Engineer: How does a binder hold a surface that mixes an exposed strand edge, greasy side chains and positive charges? That is the problem on this phospholipid N-methyltransferase from Thermoactinomycetaceae.

The target: MNNRLTEQRLFLSKFLQSPRNIGSVLPSSRFLVQRMLQPVNWQQIETLVELGAGTGVLTRELERRVRPDCQVAIFERDPELRSHLAQQFPRFRHYAKAEELNIARQSWAPNQVDCILSSLPFTNFPPDQRSRILEEIFRSLKTGGTFVTYQYSLQLKRELSQYFRLRHLYFVPLNIPCAFVYVCQK

The starting minibinder, 93 residues long: MLEILAEYLESGDIDAAQEFIQEILKDFASDDDDDTEYYIDFESVFEFIDDSGDGDDDDTTSDIYYYIFYELMSVLISDADRRRRRRRRRRRR

Structure prediction before any mutation:
Amino acid sequence: MNNRLTEQRLFLSKFLQSPRNIGSVLPSSRFLVQRMLQPVNWQQIETLVELGAGTGVLTRELERRVRPDCQVAIFERDPELRSHLAQQFPRFRHYAKAEELNIARQSWAPNQVDCILSSLPFTNFPPDQRSRILEEIFRSLKTGGTFVTYQYSLQLKRELSQYFRLRHLYFVPLNIPCAFVYVCQK
Amino acid sequence: MLEILAEYLESGDIDAAQEFIQEILKDFASDDDDDTEYYIDFESVFEFIDDSGDGDDDDTTSDIYYYIFYELMSVLISDADRRRRRRRRRRRR
């Protein structure tokens, strides 16, 4: 009992002193994932898009939470990652380019989508590409629809506010690097 | 700012400590007519500690708030540096 408590306190102390060393190989932490998913009304949404799915950490949680009849589309530009995602999540639709979201959705969500979740690193994109993707998101989202994204700084806040009403901004300290979750509404 | 946080933590006023750290985020991030709600995810940190069975220790609780405060300040200082560099570039033009 006391040895377990001592070990747990030592781990927290190391995490608090050197969080980059502890999480240097972690994908998006479970705490970031939980914060991104909390704003979504899982019983109500009928259409969902994930942008920048990567290795599928968030995608796996989507599969657990969506209703069986919810239409889900996953966007991942890297062809090897996209092929892996399609094998793991054959129920979902798979696409490459976030810039083509509105064309891609015409066959399954012609009347816009309820929710969009993004792991895209918007601040790393050239401004023209960033604006095109944000405009695609805006045009794809239903009035009152929810857009959730995370970034590692506040740089995106002003640009997001040009397209969406920013409802909540969360600072998530248990992620490396620490993250801000932006919860937007159209 | 650190002295204020320490005073709240020493007096055991956890609600005031949380509100203080959240107000720092709000003061830095907010714009005029901004109705955005600003939060710090304290719950994730306490959930992580609860899994360890060590959530009742006053020293551990204070360490959590100091950790969150330092991580937040590190990010805000980096953002302030980027803003200063952008202003210098605009003035050159």

Analyst: It begins by pairing a strand with that edge, while its helices cover hydrophobic patches and its acidic residues meet the charges. All structures and outcomes here are computed predictions, not measurements. Each variant is compared with the parent sequence, the best binder so far.

Engineer: Take A29Y/S44T. Binder A29 touches target L154, and binder S44 touches target F31.

Analyst: That ranks far lower. Both contacts persist and the tyrosine reaches target K157, but the binder shifts and its D31 loses a salt bridge to that lysine. Added bulk at either position may be responsible.

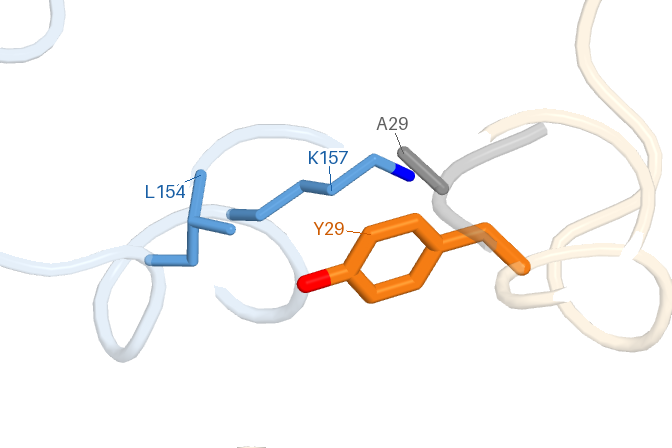
A29Y near target L154 and K157, with the old binder overlaid on the new pose, the old side chain gray, the new orange and target residues blue. These views use one predicted model apiece and draw its polar contacts as dashes; the discussion ignores those that don't recur across predictions.

Engineer: And I40N/R82M? The isoleucine rests on target F171, the arginine on target Q155.

Analyst: A large predicted loss. The asparagine still meets F171, the methionine has no steady partner, and the binder moves. A polar amide is probably a poor match for that aromatic ring, though either edit could contribute.

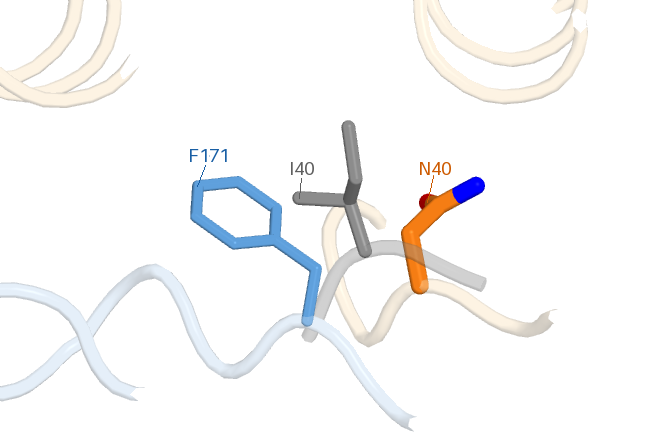
I40N beside target F171, with the old binder overlaid on the new pose.

Engineer: What about A29D/D57E/Y67V? The alanine touches target L154, the aspartate is free, and the tyrosine contacts target L16 and hydrogen-bonds to the target's P173 backbone.

Analyst: Predicted affinity is much lower. Binder D29 takes over from D31 in pairing with target K157, while the valine meets target L12. Losing the tyrosine's ring and hydrogen bond may be the cost.

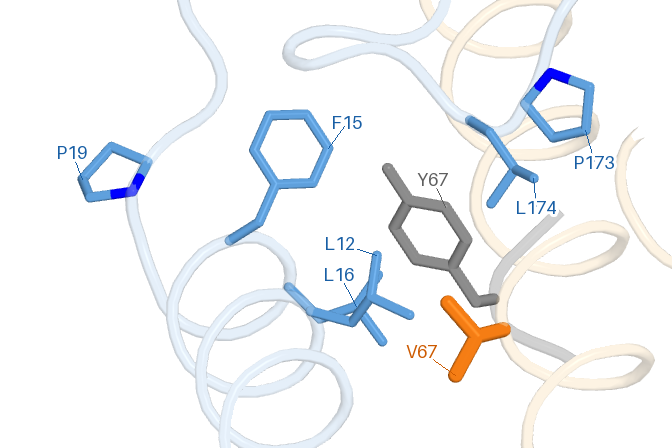
Y67V among target L12, F15, L16 and P173.

Engineer: Y39F/F48R/D63N? The strand tyrosine lies on target H168 and Y170, the phenylalanine on target F31 and L174, and the aspartate has no steady partner.

Analyst: This is predicted to be severely damaging, and no reliable binding arrangement emerges. Placing a charge on a hydrophobic patch is a plausible cause.

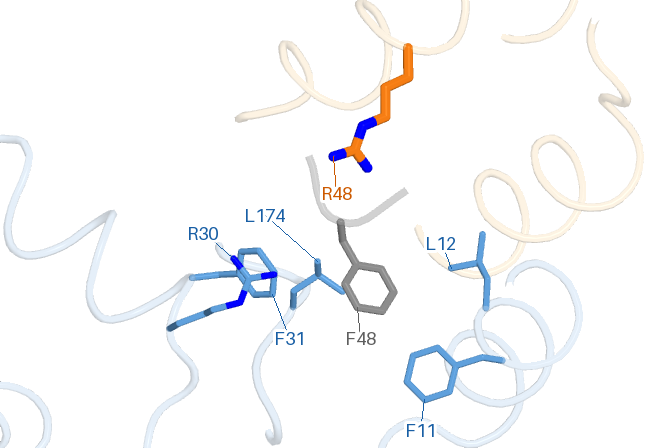
F48R overlaid on the parent pose, near target R30, F31 and L174.

Engineer: In T36E/T60H/D63M, only binder T36 starts in contact, touching target L166 and H168 and hydrogen-bonding to the former's backbone.

Analyst: The variant ranks far lower, with its placement uncertain. Glutamate cannot donate a hydrogen bond as threonine can, which may matter, but the other edits could also disturb their helix.

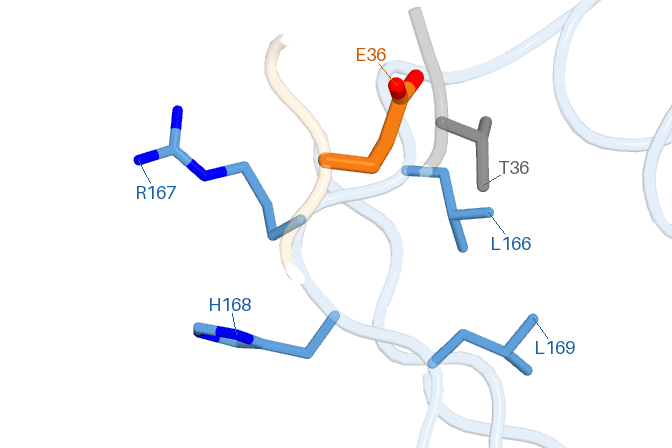
T36E beside target L166, R167, H168 and L169.

Engineer: How does Y38S/D79L fare? The tyrosine lies against target K157 and L169, and the aspartate hydrogen-bonds to the target's L154 backbone.

Analyst: It is predicted to destabilize the complex greatly, leaving no trustworthy pose. Serine probably leaves a gap, and leucine's side chain cannot hydrogen-bond.

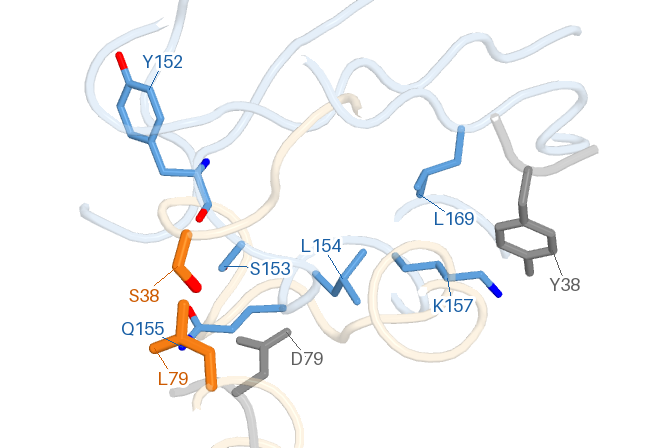
Y38S/D79L overlaid on the parent pose, near target L154, K157 and L169.

Engineer: I40M/G53S changes the isoleucine on target F171 and a loop glycine without steady contacts.

Analyst: It ranks lower. Methionine keeps the F171 contact, but binder A29 leaves target L154. As with asparagine, the strand may miss isoleucine's branched shape, although the glycine edit could matter too.

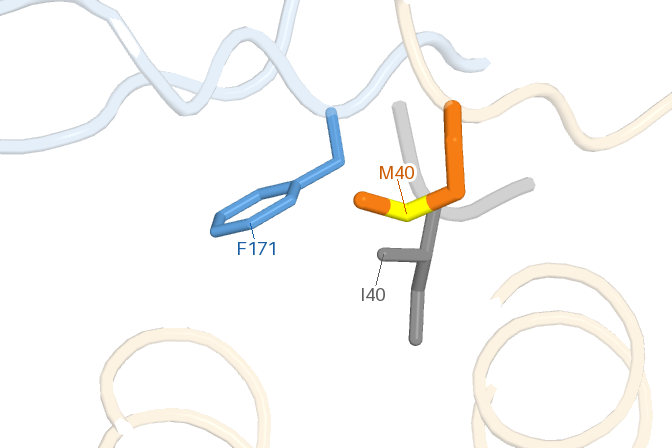
I40M against target F171.

Engineer: F48Y/D79N? These start on target F31 and L174, and on the target's L154 backbone, respectively.

Analyst: The pair is predicted to be tolerated, without a gain, so the parent sequence stays. The tyrosine keeps L174 and hydrogen-bonds to the target's F15 backbone, while the asparagine rests against L154. Retaining an aromatic ring probably preserves enough packing.

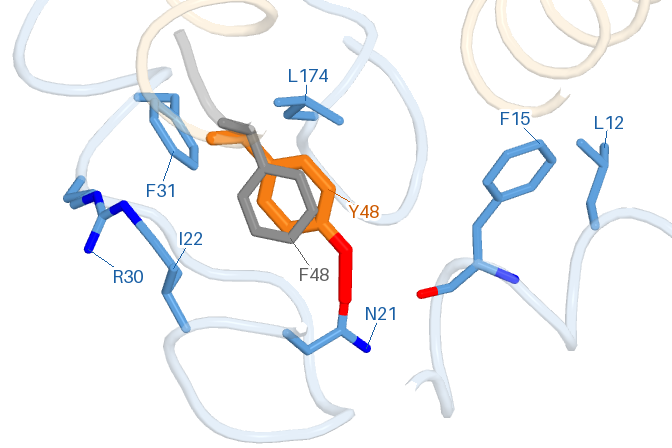
F48Y among target F15, N21, I22, F31 and L174.

Engineer: Consider D34T/Y39I. The aspartate forms a salt bridge with target K157. The tyrosine covers target H168 and Y170, its backbone pairing with target L169 and F171.

Analyst: Predicted affinity is about the same. The salt bridge goes, but isoleucine keeps the pairing and the Y170 contact. Backbone bonds may matter more here than the ring.

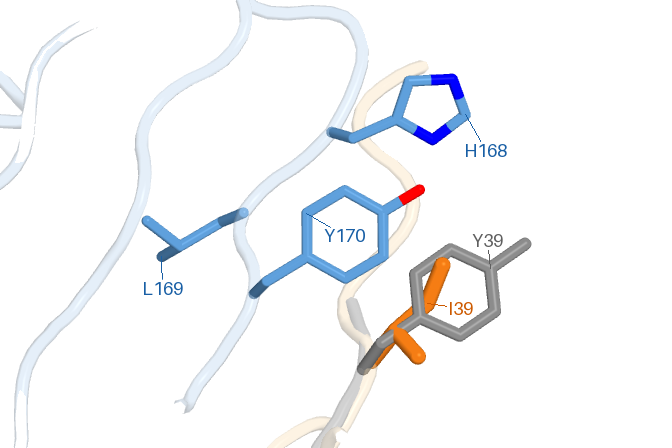
Y39I beside target H168, L169 and Y170.

Engineer: And F28V/E37D? The phenylalanine touches target L154, while the glutamate hydrogen-bonds to target H168 and pairs with the target backbone at R167 and L169.

Analyst: It ranks about level and is not carried forward. Valine only grazes L154, and aspartate loses the H168 hydrogen bond. The strand pairing survives, which may be why little changes.

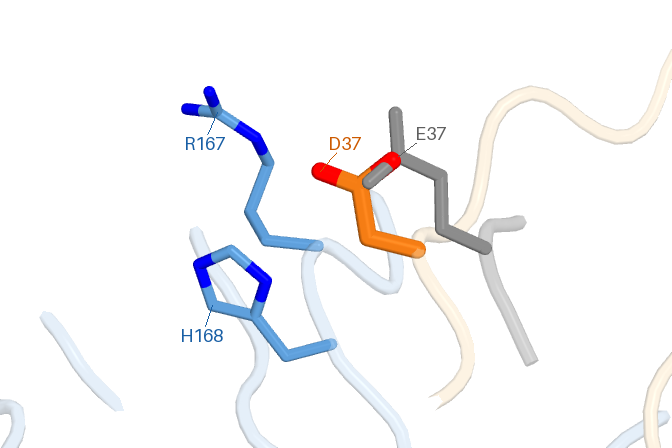
E37D beside target R167 and H168.

Engineer: D41E/S44E/D51N? Binder D41 pairs with target R35 by charge and target F171 by backbone. The serine touches target F31, and binder D51 bridges to target R30.

Analyst: The predicted loss is large. Both glutamates reach R35, but the pose shifts, and the F171 backbone bond and position 51's salt bridge disappear. Extra charge pairing apparently cannot compensate.

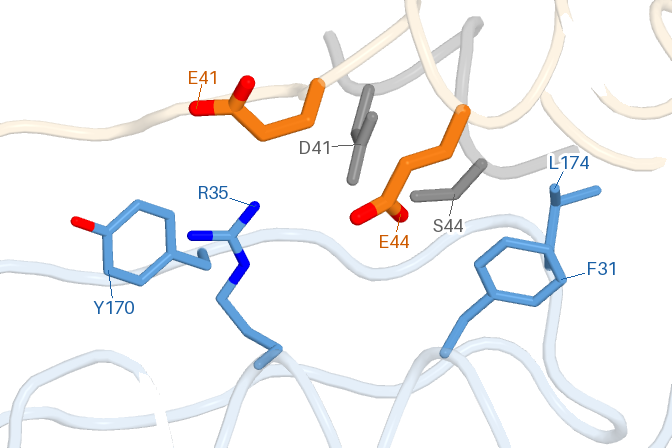
D41E/S44E near target F31 and R35, with the old binder overlaid on the new pose.

Engineer: T36Y/D41Y edits both flanks of the binder strand, which bond to target L166 at one end and target R35 and F171 at the other.

Analyst: That ranks far lower, with no dependable pose. Tyrosine cannot form the salt bridge, and two large rings may crowd the pairing.

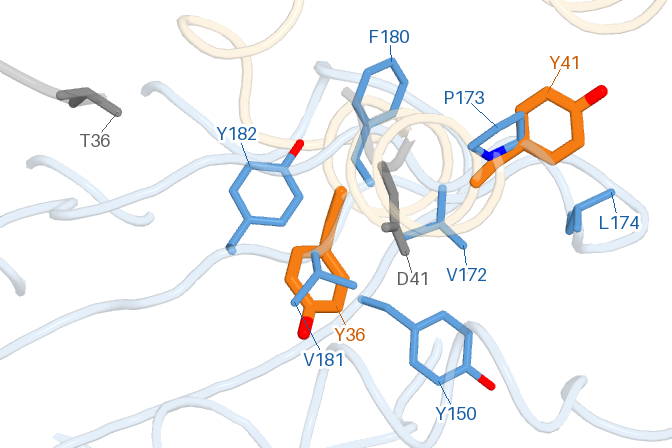
T36Y/D41Y overlaid on the parent pose, with target V172, P173, L174 and F180.

Engineer: What of S44A/L72Y, where serine touches target F31 and leucine touches target F171?

Analyst: Predicted affinity falls sharply, and the binder cannot be placed confidently. Tyrosine may be too large for the leucine's space, but its effect is not isolated.

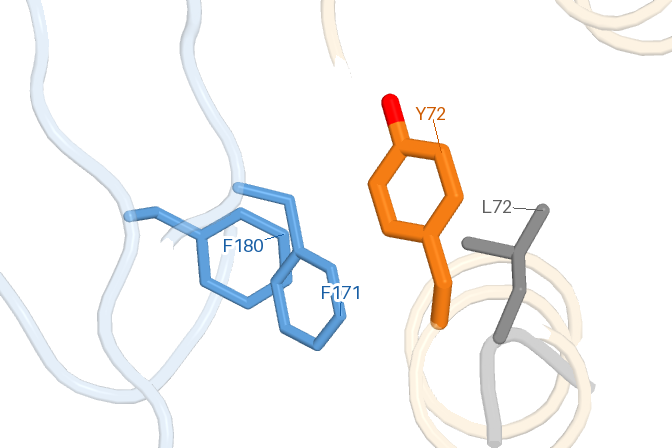
L72Y near target F171 and F180.

Engineer: T36I/D79Y replaces two residues that hydrogen-bond to the target backbone, at L166 and L154 respectively.

Analyst: This is predicted to be advantageous and becomes the parent sequence. Isoleucine nestles against target K157, L166 and H168, tyrosine covers target L154, and binder E47 gains a salt bridge with target R30. Added nonpolar contact may outweigh the lost hydrogen bonds, though neither edit earns the credit alone.

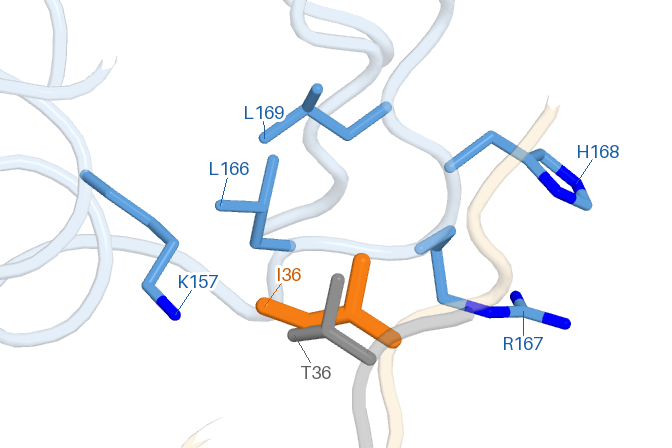
T36I among target K157, L166 and H168.

Engineer: From there, E10Y/I36T/E43N? Binder E10 has no steady partner, I36 has the contacts just described, and binder E43 bridges to target R35.

Analyst: It ranks far lower and lacks a reliable pose. Threonine is compatible with the starting interface, so the reversion may not explain everything. Removing the charge facing R35 could contribute.

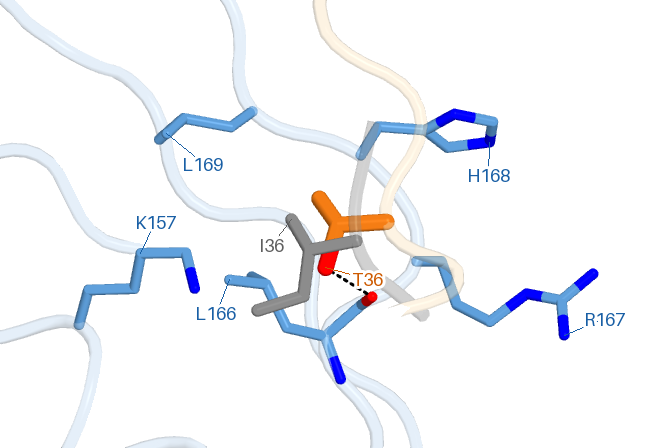
I36T among target K157, L166 and H168.

Engineer: D31E/S44W/Y67L? The aspartate pairs with target K157 and the serine meets target F31. The tyrosine now touches target L12 and C178 and bonds to the target's P173 backbone.

Analyst: It is predicted to be strongly destabilizing, with no clear binding geometry. Tryptophan may overfill the serine's space, and leucine gives up the tyrosine's ring and hydroxyl.

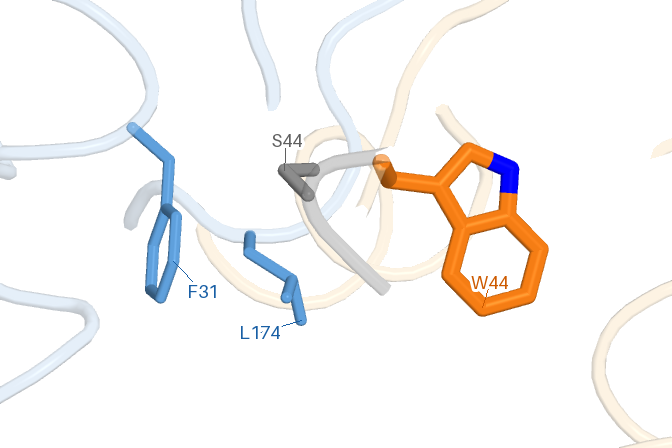
S44W overlaid on the parent pose, near target F31 and L174.

Engineer: And Y39H/S52I/Y70R? Binder Y39 lies on target H168 and Y170. The serine only brushes target R20 and N21, as binder Y70 does target L5 and R9.

Analyst: It ranks higher, and all three edits are kept. Histidine preserves the packing and strand pairing and adds a hydrogen bond to target H168. Isoleucine meets target Q8, while arginine has no steady contact. Either new interaction could explain the predicted gain.

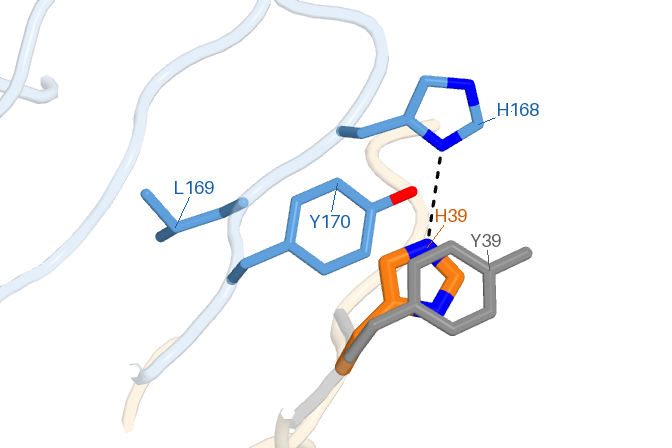
Y39H beside target H168, L169 and Y170.

Engineer: Which design ranks best overall?

Analyst: The one carrying T36I/Y39H/S52I/Y70R/D79Y, whose interface is confidently predicted: MLEILAEYLESGDIDAAQEFIQEILKDFASDDDDDIEYHIDFESVFEFIDDIGDGDDDDTTSDIYYYIFRELMSVLISYADRRRRRRRRRRRR

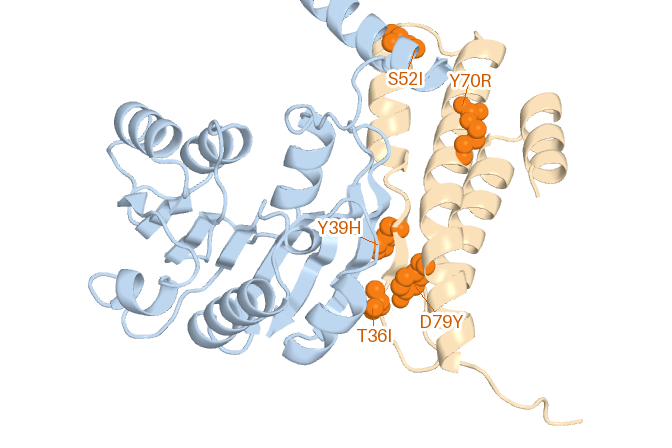
The final complex, with the target pale blue, the binder pale orange and side chains changed from the start as orange spheres.

Engineer: So what does this target want from a binder?

Analyst: The predictions favor backbone pairing from binder positions 37 to 41 along target R167 to F171. Side chains at binder 37 and 39 can vary while that pairing holds. Around it, they favor isoleucine at binder 36 and 40, aromatic rings at 38, 48, 67 and 79, leucine at 72 and a small serine at 44. Acidic residues at binder 41, 43, 47 and 51 complement target R35 and R30.

They disfavor variants that put charge at binder 48, a polar residue at 40 or bulk at 44 and 72, or that remove the rings at 38 and 67 or replace D41. Because every variant combines edits, these preferences at single positions remain inferences.